User: My target is a UspA-like universal stress protein from Halobacteria: MVIVAAVDKSDRAAVVAEESEKLAEKFSDTIHVVHAAKRSTVIDSAFSDDSDVDPSDRPDSRLREEAKKPAEEVANSISVQHEVIGLVGEPAQKIVEYADKKDARYIVVSPRKQSRTGKVLFGSTAQSILLNSTCPVVSSIKPRY

The starting minibinder is: MLLTVAYKDEPDDVLTTIKSDDLDAIIAARKALYPDGPELYLFELHDIEPDGPEAVDLNWLAELDENGNVIN

A model of the two together, with the target as the first chain:
Amino acid sequence: MVIVAAVDKSDRAAVVAEESEKLAEKFSDTIHVVHAAKRSTVIDSAFSDDSDVDPSDRPDSRLREEAKKPAEEVANSISVQHEVIGLVGEPAQKIVEYADKKDARYIVVSPRKQSRTGKVLFGSTAQSILLNSTCPVVSSIKPRY
Amino acid sequence: MLLTVAYKDEPDDVLTTIKSDDLDAIIAARKALYPDGPELYLFELHDIEPDGPEAVDLNWLAELDENGNVIN
């Protein structure tokens, strides 16, 4: 089966990768390292060399290639069998839809901040994933030492 | 109902939350991540606030053993 490692550009992505490896090794799953970005975030980078391209003729495949670049960086540290995925759209929605389509065993995220007992600060994307996912969601923050 | 497990060993330790409606999925992930860890603390995530990055309140439900049996 698949473990969806939902990563962003923050240094918390290393935690997501590490926890995803533990799960994937236990279940003999493949990790899909996923980065989702809004169209507005990636469109200029994806078409920086094509200033004359009609907006209606901009293929989504180039947007997805641009969106997956942060996930490629995270995947360089992963030794377990993995694939790298770029998604374009509302990040939480696209990640949940992807995990459902792949029948993923877990989605792995990292909250923004570890807090005292009874409180966790997830951040807007992770919180939306928790609210809307039917797939189990693992959320972890580890101290460096 | 949303079920979550938070694990905290020391004041500065990792907080892990596993959200699922399937307790077996929670136990399996805990065993994969913390195979020699202490008991699990089961919490209920009753209401997640949709419009804020605010801290989420966890309502304590139970303490579970390594096989998911309630012990407190």

Where does it sit?

Reply: It pairs with target strands around Val120 and Val137–Ile141 and rests against neighbouring helices. All structures and outcomes here are computed predictions, plausible but unmeasured.

User: Binder Lys8 has no steady contact, and Leu58 grazes target Gly118. Would p.Lys8Arg with p.Leu58Tyr leave binding unaffected?

Reply: Yes, predicted binding is essentially unaffected. Arg8 stays unengaged in its loop, and Tyr58 only brushes target Gly118 and Val120.

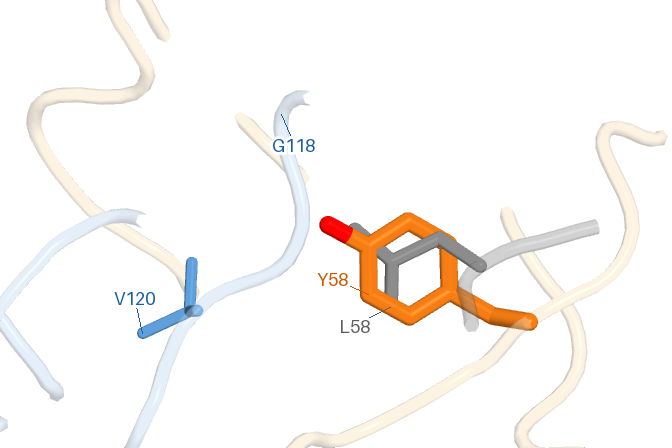
Binder p.Leu58Tyr, old side chain gray and new orange, with target Gly118 and Val120 in blue. Each close-up shows one of several predicted models, with close polar atoms joined by dashes; the text follows the consensus of the predictions, so the two can differ.

User: Binder Thr17 pairs its strand backbone with target Ser139. What happens with p.Thr17Tyr?

Reply: Predicted binding stays level. Tyr17 keeps the pairing and reaches target Val120, but a hydrogen bond to target Gln127 disappears elsewhere, perhaps cancelling the gain.

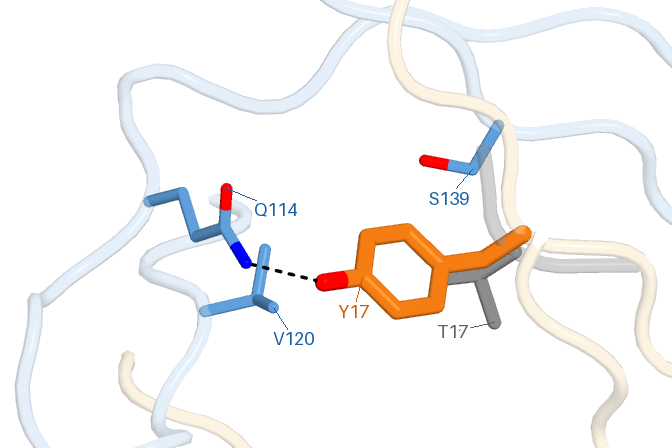
Binder p.Thr17Tyr with target Gln114, Val120 and Ser139.

User: Binder helix residue Ala25 meets target Tyr106 and Pro136. Is combining p.Ala25Thr with p.Thr17Met worse than the template, our best design so far?

Reply: No, they're predicted to be comparable. Met17 packs against target Val120, Phe122 and Ser139, and Thr25 against target Tyr106. Lost contacts with target Gln127 and Leu131 may offset this.

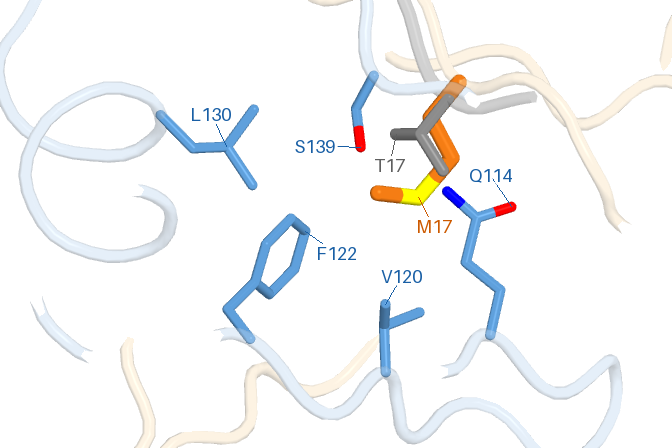
Binder p.Thr17Met with target Val120, Phe122 and Ser139.

User: Binder loop residue Val14 touches target Lys142. Would p.Val14Ile leave binding unchanged?

Reply: Yes, essentially, in the model. Ile14 contacts target Gln114 instead, apparently an even trade.

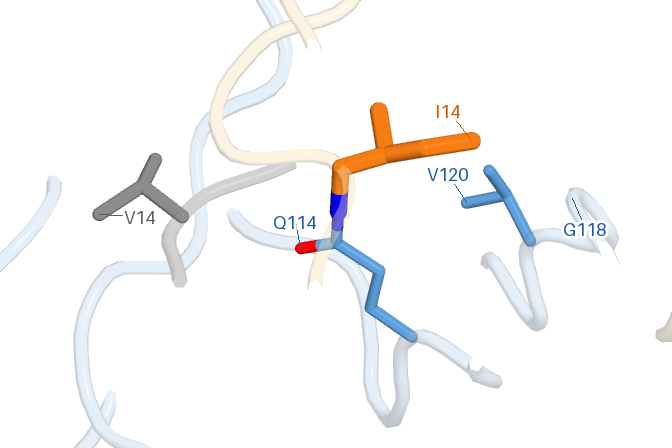
Binder p.Val14Ile near target Gln114, with the old binder overlaid on the new pose.

User: What does p.Leu58Met do to the strand position skimming target Gly118?

Reply: Binding is expected to stay level. Met58 barely reaches target Gly118 and Val120, probably burying little surface.

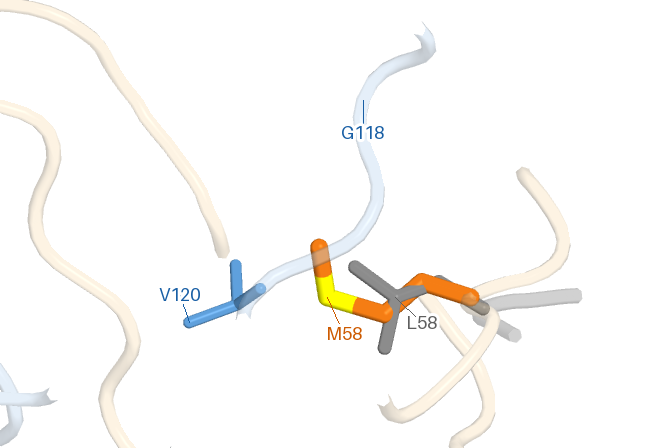
Binder p.Leu58Met with target Gly118 and Val120.

User: Tyr7, in the binder's first strand, has no steady target contact. Is the p.Tyr7Arg variant worse?

Reply: No, it's predicted to be far better and becomes the template. Arg7 has no steady contact either. Elsewhere, binder Leu15 and Thr17 gain hydrogen bonds to target Gln114 and Ser139, and Thr17 meets target Val120, while other contacts vanish. The effect may be indirect; the contacts don't explain its size.

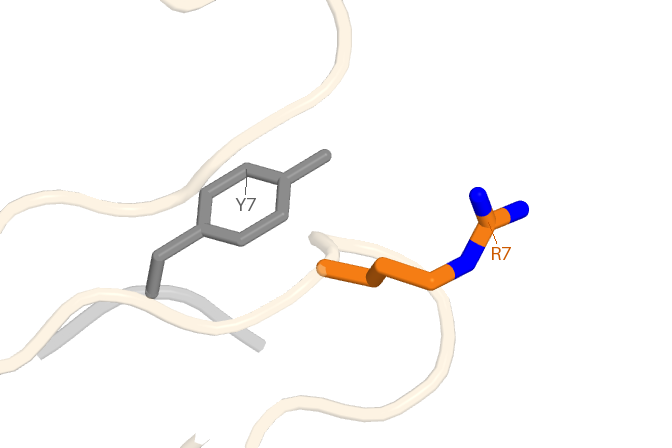
Binder p.Tyr7Arg, with the old binder overlaid on the new pose and no target residue close enough to draw.

User: Binder Val14 now rests against target Gln114. Would p.Val14Ile leave this template's binding unaffected?

Reply: Yes, predicted binding hardly moves. Ile14 makes only glancing contacts, and both newly gained hydrogen bonds disappear, suggesting neither is essential.

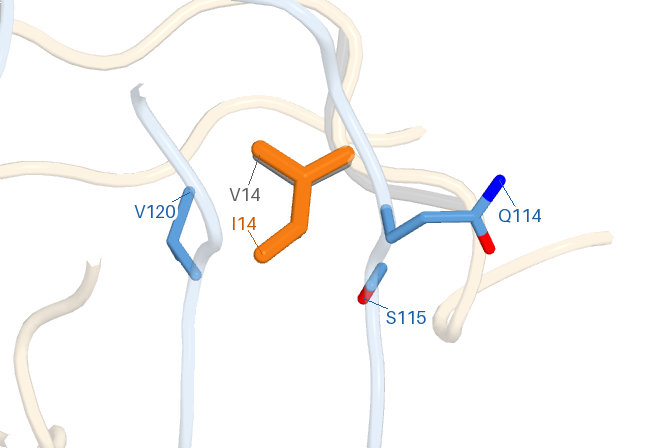
Binder p.Val14Ile with target Gln114, Ser115 and Val120.

User: Binder loop residue Asp13 and strand residue Trp60 lack steady target contacts. What happens with p.Asp13Glu plus p.Trp60Pro?

Reply: Predicted binding deteriorates, although Glu13 forms a salt bridge with target Arg144. Pro60 remains unengaged but lacks a backbone amide hydrogen and may disrupt its strand. This variant cannot separate the two effects.

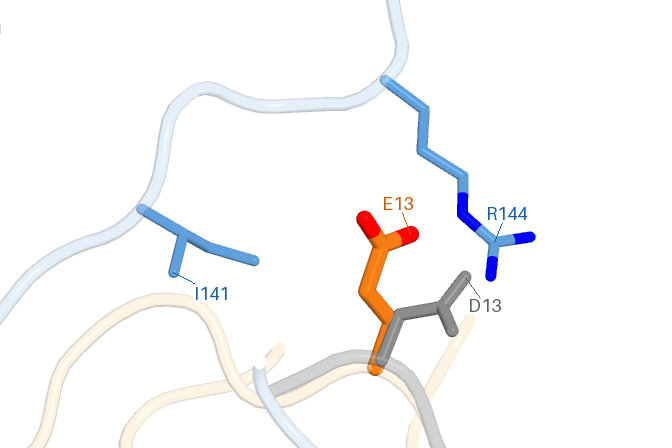
Binder p.Asp13Glu with target Ile141 and Arg144.

User: Binder helix residue Leu33 touches target Glu19, Lys22 and Leu23. Binder loop residue Glu54 pairs with the backbone of target Phe122 and Gly123 and packs against Gly123 and Ser124. Is p.Leu33Phe with p.Glu54Gly worse?

Reply: Yes, it's modelled as worse. Phe33 adds target Val138, while Gly54 keeps the pairing but loses its packing. Glycine may loosen the loop, or phenylalanine may crowd the helix.

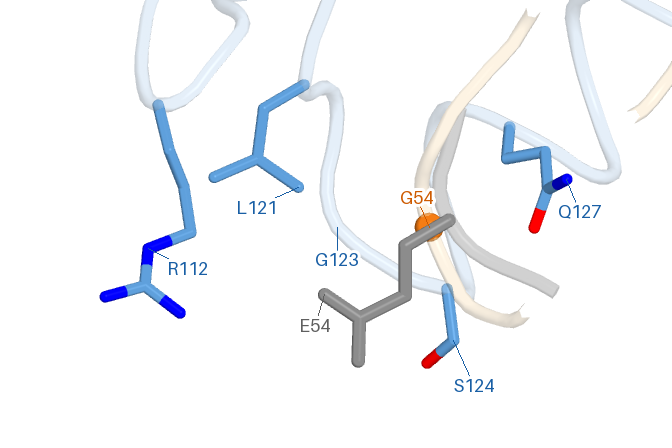
Binder p.Glu54Gly with target Gly123, Ser124 and Gln127.

User: Binder strand residue Asp57 brushes target Gly118 and Lys119. Would p.Asp57Leu leave binding unaffected?

Reply: Yes, essentially, by prediction. Leu57 lies against target Lys119, so a negative charge seems dispensable here.

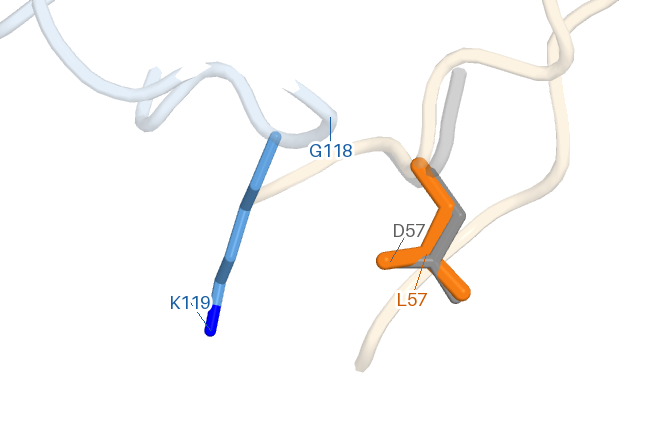
Binder p.Asp57Leu with target Gly118 and Lys119.

User: Binder strand residue Leu2 grazes target Phe122 and Leu130. What happens with p.Leu2Met plus p.Glu54Asp, in the loop against target Gly123 and Ser124?

Reply: Computed binding stays level. Met2 packs against both residues leucine grazed. Asp54 loses target Ser124 but preserves the charge and backbone pairing, which may suffice.

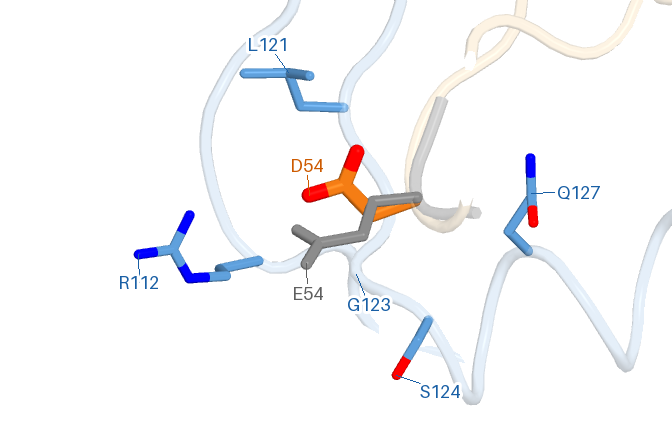
Binder p.Glu54Asp with target Arg112, Gly123 and Ser124.

User: Binder Leu58 now pairs with target Gly118 and touches Val120, while binder Glu54 holds target Phe122 and Gly123. Is p.Glu54Lys with p.Leu58Tyr worse?

Reply: Yes, predicted binding is weaker. Lys54 loses its pairing and sits near target Arg112, suggesting repulsion between positive charges. Tyr58 was tolerated earlier, but here trades its pairing for contacts with target Lys119 and the Val120 backbone, so it may contribute.

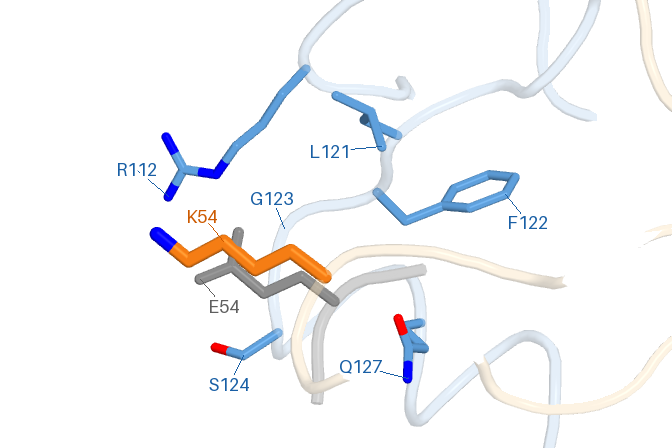
Binder p.Glu54Lys with target Arg112, Phe122 and Gly123.

User: Binder strand residue Leu15 hydrogen-bonds to target Gln114 and Ile141 and touches Pro143. Would p.Leu15Met leave binding unchanged?

Reply: Yes, little change is expected. Met15 keeps only the backbone pairing with target Ile141, perhaps the contact that matters most here.

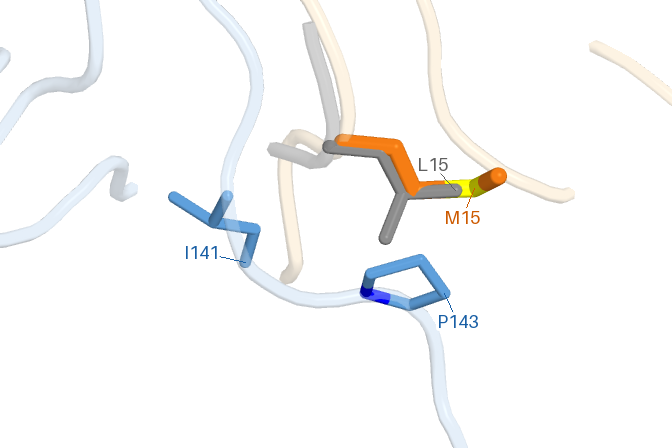
Binder p.Leu15Met with target Ile141 and Pro143.

User: Binder loop residues Asp13 and Gly37 have no steady target partners. What happens with p.Asp13Glu plus p.Gly37Gln?

Reply: Predicted binding improves, making this the template. Glu13 packs against target Ile141 and Arg144, forming a salt bridge and a hydrogen bond with the latter, while Gln37 stays unengaged. Glutamate's extra reach plausibly helps, which casts suspicion on Pro60 earlier, though none of these mutations appears alone.

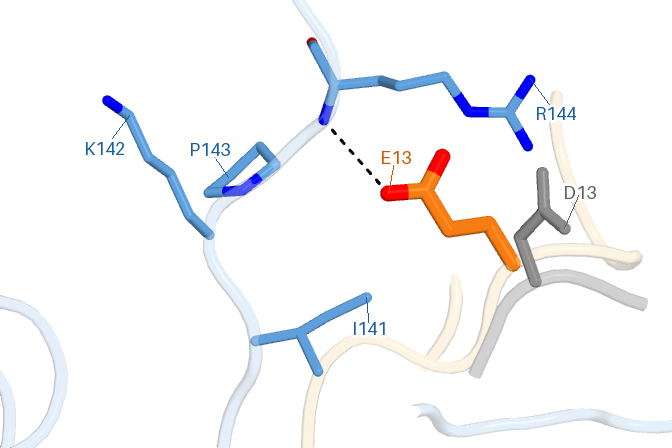
Binder p.Asp13Glu with target Ile141 and Arg144.

User: Binder helix residue Ala29 sits against target Tyr106, and binder Leu2 skims target Leu130. Is p.Leu2Met with p.Ala29Leu worse?

Reply: Yes, far worse in the prediction. Met2 meets target Phe122, and Leu29 touches target Leu23, Phe27, Tyr106, Pro136 and Val138, but binder Glu13 and Val14 lose contacts. Since Met2 was tolerated before, leucine's bulk probably shifts the binder despite touching more residues.

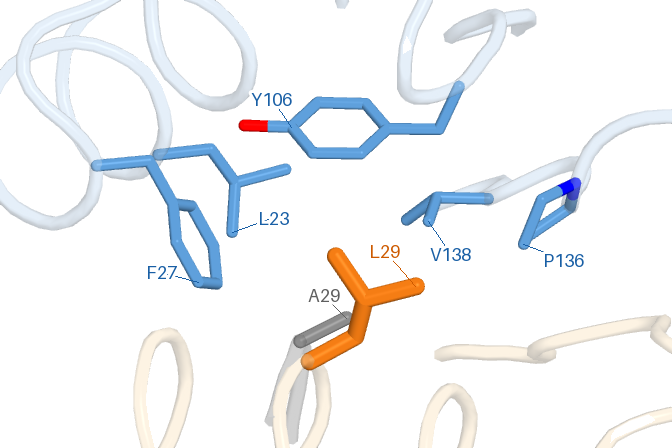
Binder p.Ala29Leu with target Leu23, Phe27, Tyr106, Pro136 and Val138.

User: Binder Val56 pairs its backbone with target Val120 and touches Phe122. Would p.Val56Trp leave binding unaffected?

Reply: No, predicted binding drops. Trp56 abandons both for target Gln127, Leu130 and Leu131, and binder Glu54 loses its bond to target Gly123. The large ring likely pulls the strand out of place.

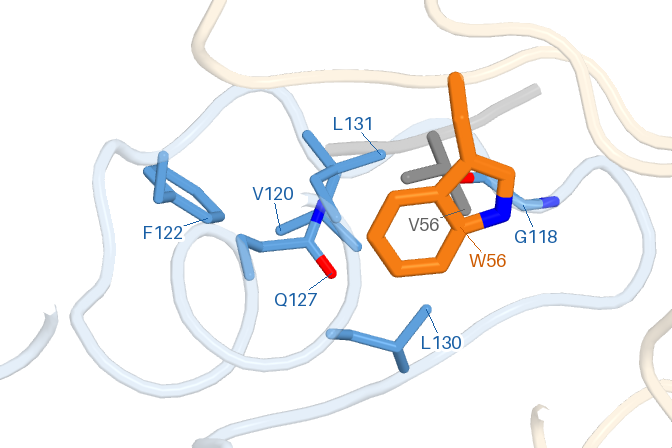
Binder p.Val56Trp with target Val120, Phe122, Gln127, Leu130 and Leu131.

User: Which design is best overall?

Reply: The one carrying p.Tyr7Arg, p.Asp13Glu and p.Gly37Gln, predicted to bind far better than the start, with a confidently modelled interface: MLLTVARKDEPDEVLTTIKSDDLDAIIAARKALYPDQPELYLFELHDIEPDGPEAVDLNWLAELDENGNVIN

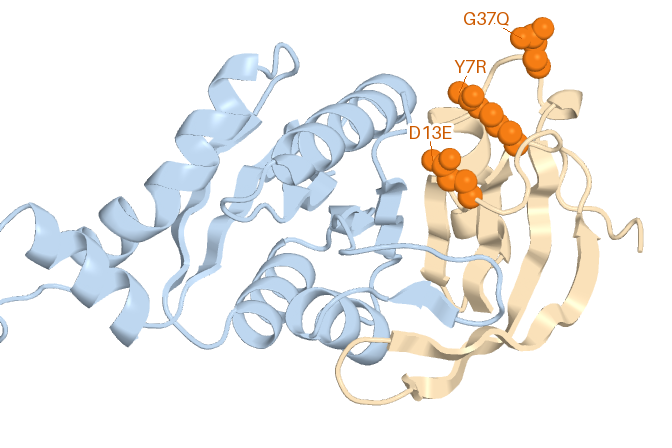
The final complex, target pale blue and binder pale orange, with changed side chains as orange spheres.

User: What does this target want from a binder?

Reply: The predictions favor intact backbone pairing along two stretches: binder Leu15, Thr17 and Lys19 with target Ile141, Ser139 and Val137, and binder Glu54, Val56 and Leu58 with target Gly118–Gly123. Binder positions 14, 15, 17 and 57 tolerate the substitutions tried, without benefit.

On the binder, they favor small Ala29 against target Tyr106, compact Val56 against target Phe122, an acidic residue at 54 near target Arg112, and probably Glu13, accompanied by Gln37, reaching target Arg144. Binder Arg7 gives the clearest gain, though its cause is unexplained.

They disfavor tryptophan at binder position 56 and, judging from paired mutations, leucine at 29, glycine or lysine at 54, proline at 60 and possibly phenylalanine at 33. Extra packing seems a poor trade for lost backbone pairing.